The target is the small ribosomal subunit protein bS6 from Gammaproteobacteria.

Target sequence: MRHYEIVFLVHPDQSEQVPAMIERYRTAIESRDGTIHRLEDWGRRQLEYPINKVHKAHYVMMNIECDKEALEEITTAFRFNDAVIRNLVITRKAAITEASPLARPAKEERPAAPAPAPVADAPAAKETAATEG

Starting antibody Fv, with VH called HC, VL called LC and each chain numbered sequentially: VH: QVQLVQSGAEMKKPGASVKVSCKASGYTFRSSYMHWVRQAPGQGLEWMGWIFPKKGRTNYAQKFQDWVTMTRDTSINTAYMELRLRSDDTAVYYCARLYVTIDFQFLPDWGQGTLVTVSS VL: DIQMTQSPSFLSASVGDRVTITCRASQGIGNDLAWYQQKPGKAPKLLIYAASSLYRGVPSRFGGSGSGTEFTLTISSLQPEDFATYYCQQNYSTPWTFGPGTKVEIK

Modelled complex:
């Protein structure tokens, strides 16, 4: 088992798929006796330079502990998933559990309606589900 | 060869609880998600939730959130589903093992089902 | 929640017929769709996963296709043992949801 930091970029047109992708990756990693020590959804962000004529991407970062076979499966899945336009994998010495400086990134939201129940749209509900997931 | 063997049929009254067991063999129980699915007589399949045995972490369909408790005992490779019963909870309750990769997931192995009858 | 529908609800066909069952998701689910067969008094049996992949031990007369919101299960030459109810199921996001089922009877 080794520690990895993975950042993957999702095409903005497939941004709605990101919660399901996160749950799939968590389930698959944990089913191979791996661990997700940190996972952060950084939302849509402007790219410094376009990738295949795309100017924004939905960023997701995770710190995982898994064997090399599981890592190869993950990186192979990124390569063959048209929604994933870039990924970066960094080997780490230890688990990273502390929130990054980007832990609550600006994500693309609908224009705010005044006074809806904050909990219904609140990131806390999604973060609670991801923590349990 | 994966096997999931469930406890026997139960008859209960509304307001009682039932605890259905699912004993697993032929795979690494603690590392595989266990799902629970029910089927009312003459009706379709309804997903209830899952448990991850290694950590005891659960995810329940919102309809069952205040009524179901999923647990496990990894020392005997057994998952449990406990439900506080209402009159419309008569159904066959199934456990099913998750097979998952990054690319896909499915339920290849199912228990034989446990009929729970709720009658006044 | 993702709603799944199936068409038809019921069909009757002869041995040797080609049978097609359709399934529709209320939103795009990629290929995260499975097909199950269920006979009376039995647990569901997995036939197809990832929309089109045949599970091991399933006869080659079964095939699946589709992606996104529309999917089909095909039985190329119906056999007497194929009378059952067929369910599609999305596993894209929780809660997982099943179609209402299609009952196939042999004439």
């Amino acid at each position: 088992m080794r520690h990895y930091e993975i950042v993957f970029l999702v095409h903005p047109d497939q941004s709605e798929q990101v919660p399901a992708m996160i749950e799939r990756y968590r389930t698959a990693i944990e089913s191979r006796d791996g661990t997700i020590h940190r996972l952060e959804d950084w939302g849509r962000r402007q790219l410094e330079y376009p990738i295949n004529k795309v100017h924004k991407a939905h960023y997701v970062m995770m710190n995982i502990e898994c064997d090399k076979e599981a890592l190869e499966e993950i990186t192979t899945a990124f390569r063959f998933n048209d929604a994933v336009i870039r990924n970066l994998v960094i080997t780490r010495k230890a688990a990273i559990t502390e929130a990054s400086p980007l832990a609550r990134p600006a994500k693309e939201e609908r224009p705010a309606a005044p006074a809806p129940a904050p909990v219904a749209d609140a990131p806390a509900a999604k973060e609670t589900a991801a923590t349990e997931g | 060869q994966v096997q999931l063997v469930q406890s026997g049929a139960e008859m209960k009254k509304p307001g009682a609880s039932v605890k259905v067991s699912c004993k697993a063999s032929g795979y690494t129980f603690r590392s595989s998600y266990m799902h629970w699915v029910r089927q009312a007589p003459g009706q379709g399949l309804e997903w209830m939730g899952w448990i991850f045995p290694k950590k005891g972490r659960t995810n329940y369909a919102q309809k069952f959130q205040d009524w179901v408790t999923m647990t496990r005992d990894t020392s005997i490779n057994t998952a449990y589903m406990e439900l506080r019963l209402r009159s419309d909870d008569t159904a066959v309750y199934y456990c099913a093992r998750l097979y998952v990769t990054i690319d896909f997931q499915f339920l290849p192995d199912w228990g034989q089902g446990t009929l729970v009858t709720v009658s006044s | 929640d993702i709603q799944m529908t199936q068409s038809p609800s019921f069909l009757s066909a002869s041995v040797g017929d080609r049978v097609t069952i359709t399934c529709r998701a209320s939103q795009g689910i990629g290929n995260d769709l499975a097909w199950y067969q269920q006979k009376p008094g039995k647990a569901p049996k997995l036939l197809i996963y990832a929309a089109s992949s045949l599970y091991r031990g399933v006869p080659s007369r079964f095939g699946g296709s589709g992606s996104g919101t529309e999917f089909t299960l095909t039985i190329s030459s119906l056999q007497p043992e194929d009378f059952a109810t067929y369910y599609c199921q999305q596993n894209y996001s929780t809660p997982w949801t099943f179609g209402p089922g299609t009952k196939v009877e042999i004439k």

The structures and the changes in binding described here are all predictions from a computational model; none of them was measured.

The first step made one mutation, F to D at position 104 of HC, in the CDR-H3 loop. It was strongly disfavored by the calculation, and the starting design stayed as the template. F104 had only grazed the target's R24, and with D104 the model could not settle on a placement. An acid might seem a natural partner for an arginine, so the light contact alone does not explain the result. Loss of a large aromatic side chain is a possible cause.

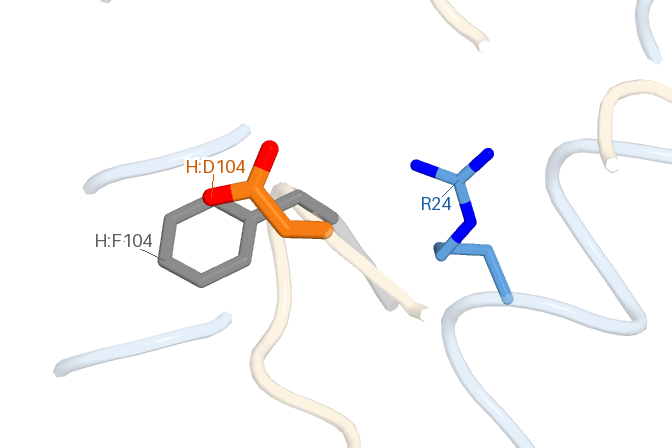
HC F104D, with the old side chain in gray, the new one in orange and the target's R24 in blue. Throughout, dashed lines are the polar contacts of just the one model drawn; the text counts only contacts that most of the models share.

The next step changed R to Y at position 57 of HC, in CDR-H2. The calculation strongly disfavored it, and the template did not change. R57 had formed a salt bridge with the target's E30, a helix residue. Tyrosine is large and can hydrogen bond, but it carries no positive charge to pair with that acid, which probably counted against it. The variant's pose was not predicted with confidence.

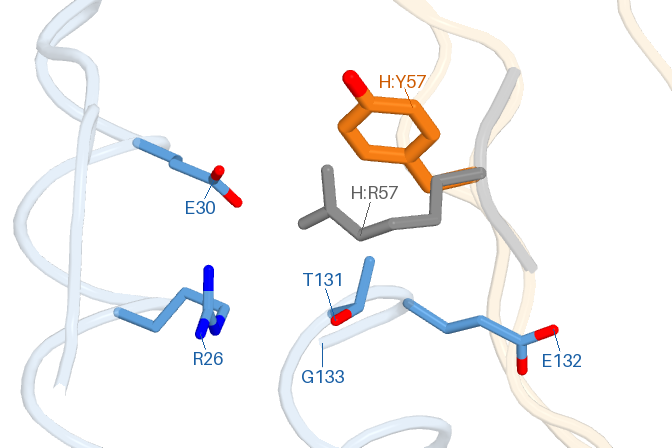
HC R57Y laid onto the earlier design's pose, with the target's R26, E30, T131, E132 and G133.

Two CDR-H2 mutations followed together: K to S at position 55 and R to P at position 57, both in HC. The pair was strongly disfavored by the calculation, so the template was kept. In the template, K55 and R57 each made a salt bridge with the target's E30. Neither serine nor proline is charged, so the likely cost was the loss of both partners for that acid. The model gave no reliable pose, and the step cannot divide the blame between the two positions.

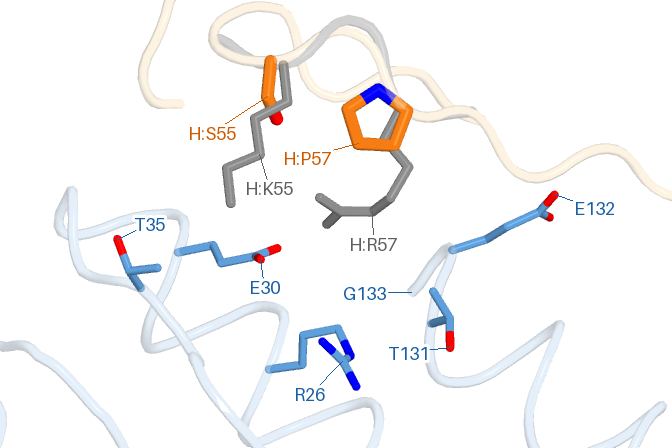
HC K55S and R57P laid onto the earlier design's pose, with the target's R26, E30, T35, T131, E132 and G133.

This step paired D to F at position 103 of HC, in CDR-H3, with W to F at position 96 of LC, in CDR-L3. The calculation favored the pair, and it became the new template. D103 had made a backbone hydrogen bond to the target's R24. F103 kept that bond and also packed against E73, T76 and A77 of the target. Its neighbor I102 gained a backbone hydrogen bond to R24, while K54 lost its salt bridge with the target's D33. Position 96 of LC had no steady target contact before or after. One plausible factor is that an uncharged side chain sits more easily beside E73 than an aspartate would, though the two mutations were not tested apart.

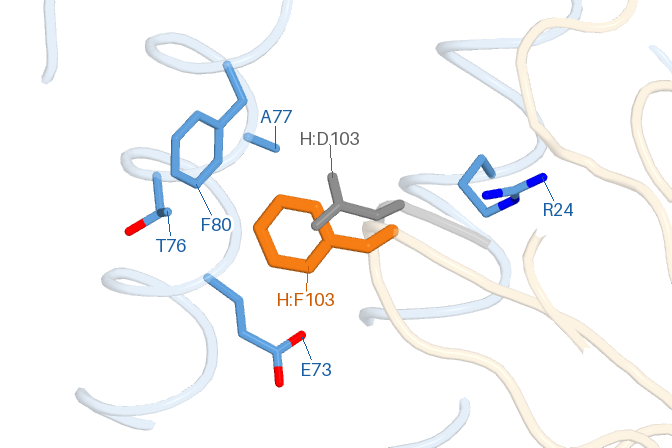
HC D103F, with the target's R24, E73, T76, A77 and F80.

Position 104 of HC came up again, this time as F to G. It was strongly disfavored by the calculation, and the template stood. The phenylalanine still made only slight contact with the target's R24, and the glycine variant had no dependable pose. Glycine removes the side chain altogether, so the result again suggests that bulk matters here, perhaps more for the shape of the loop than for direct contact.

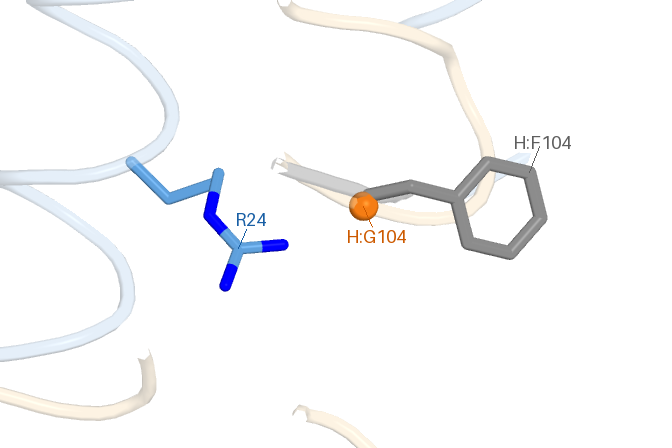
HC F104G laid onto the earlier design's pose, with the target's R24.

The next step joined two CDR-H2 mutations in HC, F to A at position 52 and R to G at position 57. The calculation strongly disfavored them, leaving the template as it was. F52 had packed against the target's E30, and R57 had formed a salt bridge with the same residue. Alanine offers far less surface and glycine no charge, so both kinds of contact with E30 were probably weakened. The model was unsure of the pose, and the separate effects remain unknown.

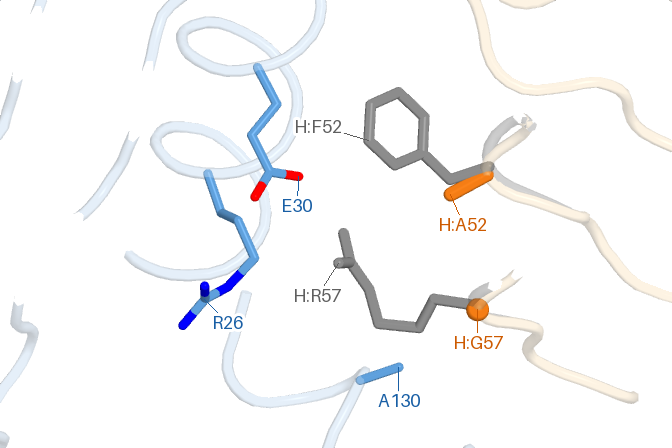
HC F52A and R57G laid onto the earlier design's pose, with the target's R26, E30 and A130.

In CDR-H3, I was changed to F at position 102 of HC. This was favored by the calculation and carried forward as the template. I102 had packed against Y25, A28, E73 and I74 of the target and made a backbone hydrogen bond to R24. F102 gave up that bond but kept the packing and extended it to I29 and A77. The larger aromatic ring probably covers more of this mostly nonpolar patch between the target's helices.

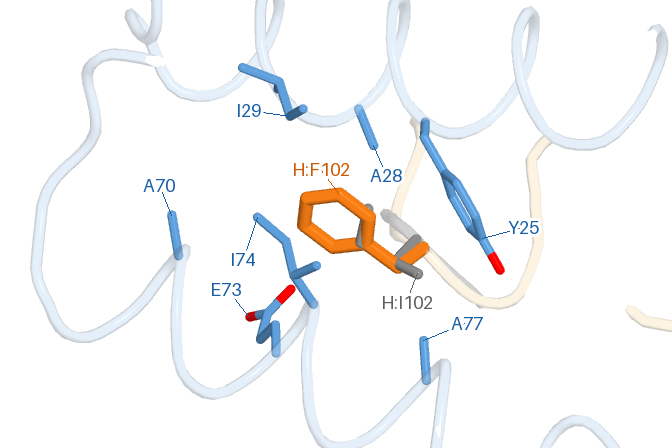
HC I102F, with the target's Y25, A28, I29, A70, E73, I74 and A77.

Two neighbors in CDR-H3 of HC were then changed together, V to Y at position 100 and T to E at position 101. The calculation strongly disfavored the pair, and the template was retained. V100 had packed against the target's T27 and A28, while T101 lay lightly against R24 and A28. The new residues brought a much larger side chain and a negative charge to a spot held by two small ones, and a poor fit is the likeliest reading. No trustworthy pose emerged, and neither mutation can be singled out.

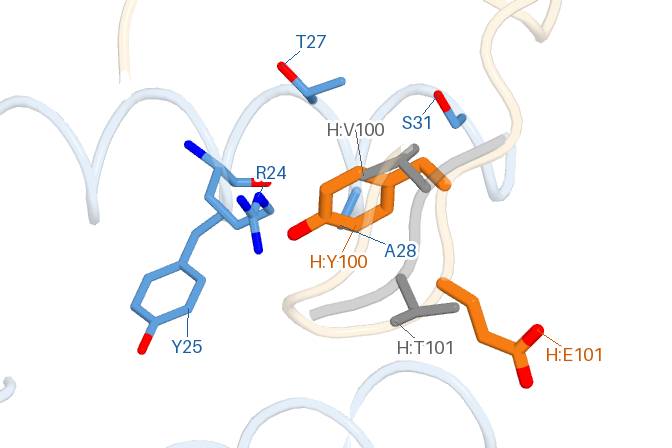
HC V100Y and T101E laid onto the earlier design's pose, with the target's R24, Y25, T27, A28 and S31.

L was changed to E at position 98 of HC, near the start of CDR-H3. It was strongly disfavored by the calculation, so the template remained in place. L98 had touched the target's T27 only in passing, and the model could not place the glutamate variant with confidence. So slight a contact does not account for so large a penalty. Putting a charge where a greasy side chain had been may have disturbed the loop itself.

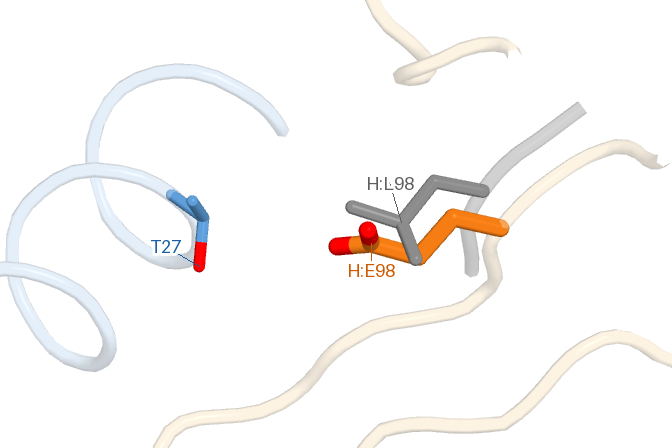
HC L98E, with the target's T27.

The next mutation was Y to S at position 33 of HC, in CDR-H1. The calculation strongly disfavored it, and the template was unchanged. Y33 had packed against the target's T27 and hydrogen bonded to E30, whereas S33 held no steady contact with the target. Serine keeps a hydroxyl but is much smaller, so it probably could not replace the tyrosine's reach and surface.

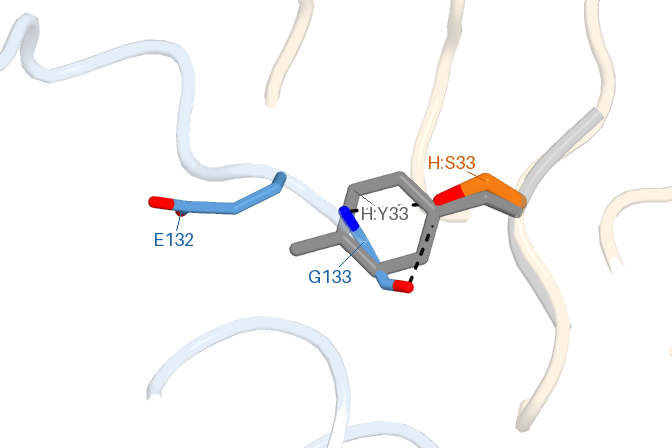
HC Y33S, with the old binder laid onto the new pose and the target's E132 and G133.

This step combined F to V at position 102 of HC with Y to L at position 92 of LC, in CDR-L3. The pair was disfavored by the calculation, and F102 and Y92 stayed in the template. V102 still packed against Y25, E73, I74 and A77 of the target and gained a backbone hydrogen bond to E73, but it lost A28 and I29. L92 gave up Y92's packing on A20 for a faint touch on R24. The binder also shifted on the target. Less aromatic surface in both loops may be the reason, without showing which change cost more.

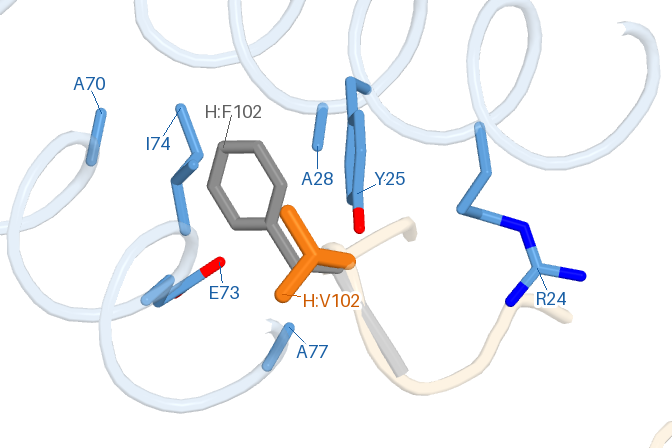
HC F102V, with the target's R24, Y25, A28, A70, E73, I74 and A77.

Position 102 of HC was next changed from F to L, alone. The calculation disfavored it, and the template kept its phenylalanine. L102 packed against nearly the same target residues, Y25, A28, E73, I74 and A77, and lost only I29, although the pose moved. Leucine is nonpolar too, so the aromatic ring's extra surface seems the likelier difference.

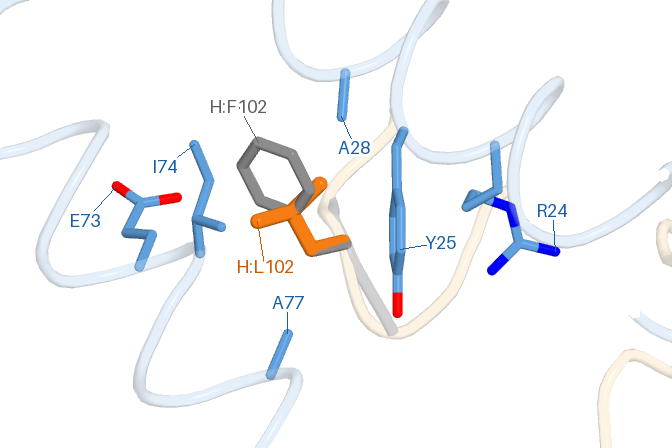
HC F102L, with the old binder laid onto the new pose and the target's R24, Y25, A28, E73, I74 and A77.

Three mutations were then made at once: Y to D at position 33 and F to H at position 102 of HC, and S to N at position 93 of LC. The set was strongly disfavored by the calculation, and the template was left alone. Y33 had contacted the target's T27 and E30, F102 had filled the patch around Y25 and I74, and S93 had only skimmed A20 and E23. An aspartate facing E30 would bring like charges together, and histidine is more polar than phenylalanine; either could have hurt. The pose was uncertain, and the three effects cannot be separated.

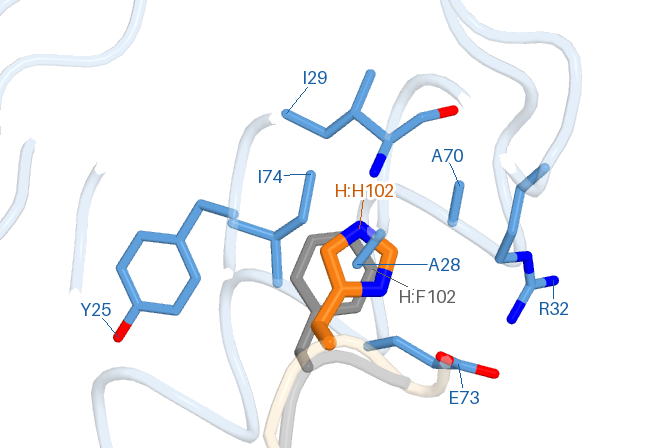
HC F102H laid onto the earlier design's pose, with the target's Y25, A28, I29, R32, A70, E73 and I74.

At position 31 of HC, in CDR-H1, S was changed to G. The calculation neither favored nor disfavored it, and the template was not replaced. The binder's S31 had made a backbone hydrogen bond to the target's own S31; G31 only brushed the target's E30 and S31. The nearby R30 of HC also lost its salt bridge with the target's D33. Those losses would suggest a penalty, so the contacts do not explain the even result.

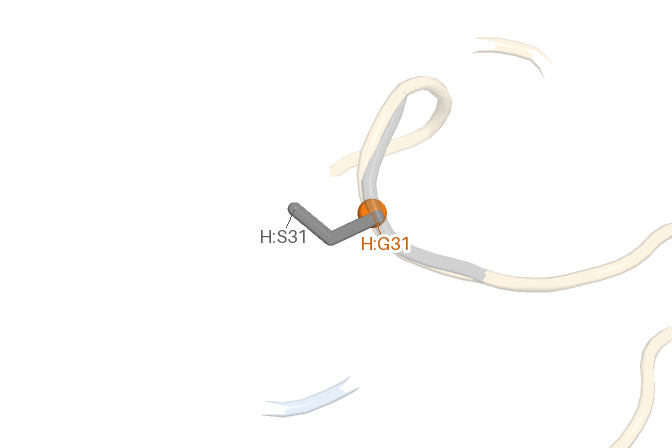
HC S31G, with the old binder laid onto the new pose and no target residue close enough to be drawn.

The same position was then changed from S to T. This mutation was favored by the calculation and entered the template. T31 no longer made the backbone hydrogen bond to the target's S31, but its side chain packed against S31 and D33 of the target. Threonine's additional methyl group probably supplies that packing.

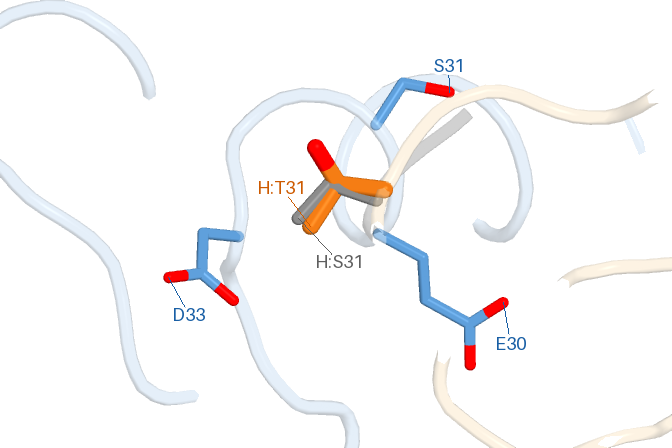
HC S31T, with the target's E30, S31 and D33.

The next step put R to K at position 57 of HC together with S to L at position 93 of LC. The calculation favored the pair, which became the template. K57 kept the salt bridge with the target's E30, though it also sat near the like-charged R26. L93 packed against A20 and E23 of the target, where S93 had barely met A20. Next to it, T94 of LC gained packing and a backbone hydrogen bond to E23, and the pose shifted. The added nonpolar surface of leucine may have helped, but the pair was not split.

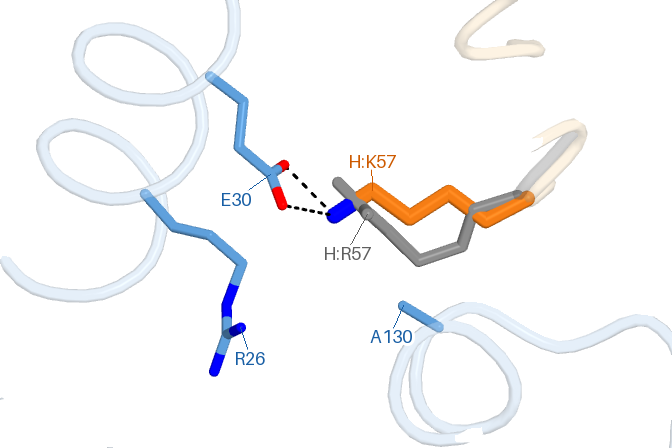
HC R57K, with the old binder laid onto the new pose and the target's R26, E30 and A130.

Another step made three mutations: F to S at position 103 and F to Y at position 104 of HC, and D to K at position 32 of LC, in CDR-L1. The set was favored by the calculation and was carried forward. On paper it gave up a good deal. S103 lost the backbone hydrogen bond to the target's R24 and the packing on T76, A77 and F80, and K32 replaced a salt bridge to R24 with a like charge nearby. Y104 touched R24 as lightly as F104 had. In a shifted pose, F102 regained a backbone hydrogen bond to R24 but lost A77, Y92 of LC reached Q17, K57 moved away from R26, and Q105 of HC lost its packing on R24. These contacts do not clearly explain the gain, and no single mutation can claim it.

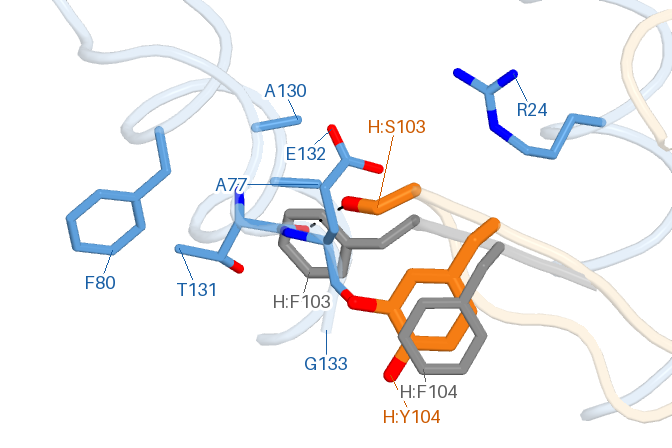
HC F103S and F104Y, with the target's R24, A77, F80, A130, T131, E132 and G133.

That design was the best of the series, and the calculation strongly favored it over the starting one.

Final design, VH then VL: VH: QVQLVQSGAEMKKPGASVKVSCKASGYTFRTSYMHWVRQAPGQGLEWMGWIFPKKGKTNYAQKFQDWVTMTRDTSINTAYMELRLRSDDTAVYYCARLYVTFSYQFLPDWGQGTLVTVSS VL: DIQMTQSPSFLSASVGDRVTITCRASQGIGNKLAWYQQKPGKAPKLLIYAASSLYRGVPSRFGGSGSGTEFTLTISSLQPEDFATYYCQQNYLTPFTFGPGTKVEIK

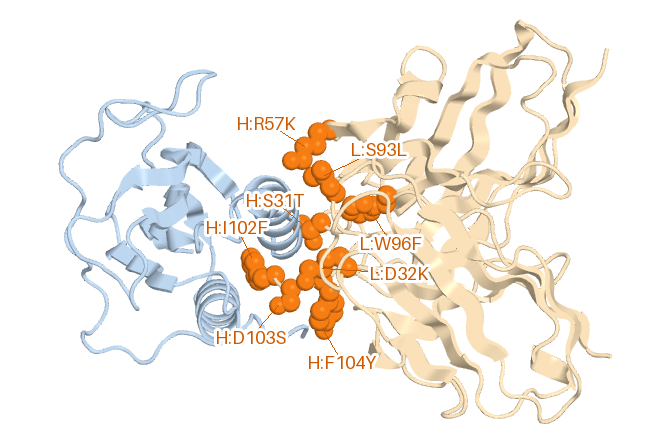
The whole final complex, with the target in pale blue, the binder in pale orange and the side chains that differ from the start shown as orange spheres.

The predictions favor a binder whose HC does most of the work along the target's helices and the loop after E30. Position 102 wants a large aromatic: phenylalanine was favored over isoleucine and leucine in single changes, and valine and histidine appeared only in disfavored combinations. Position 33 wants tyrosine, for T27 and E30; serine failed alone, and aspartate failed in company. Position 57 needs a positive charge to face E30, and either arginine or lysine served. K55 and F52 also meet E30, but their replacements were tried only alongside changes at 57, so their own weight is unproven. R30 and K54 pair with D33 in the final model and were never mutated.

Position 104 should stay aromatic, since aspartate and glycine were both strongly disfavored and tyrosine was accepted within a favored set. L98 is best kept nonpolar, or at least free of a negative charge. Small residues at 100 and 101 are the safer choice, though only one double change tested them. Threonine suits position 31, where glycine was no better than serine. Position 103 is less settled: phenylalanine and then serine each arrived in favored combinations.

On LC, leucine at 93 and tyrosine at 92 offer surface to A20, but the evidence for both comes from combined changes. The same doubt covers lysine at 32, whose closeness to R24 is no reason in itself to choose it. Above all, the predictions advise against removing the positive charges that face E30, shrinking the aromatics at 33, 102 and 104, or placing acids in CDR-H3 at 98 or 104.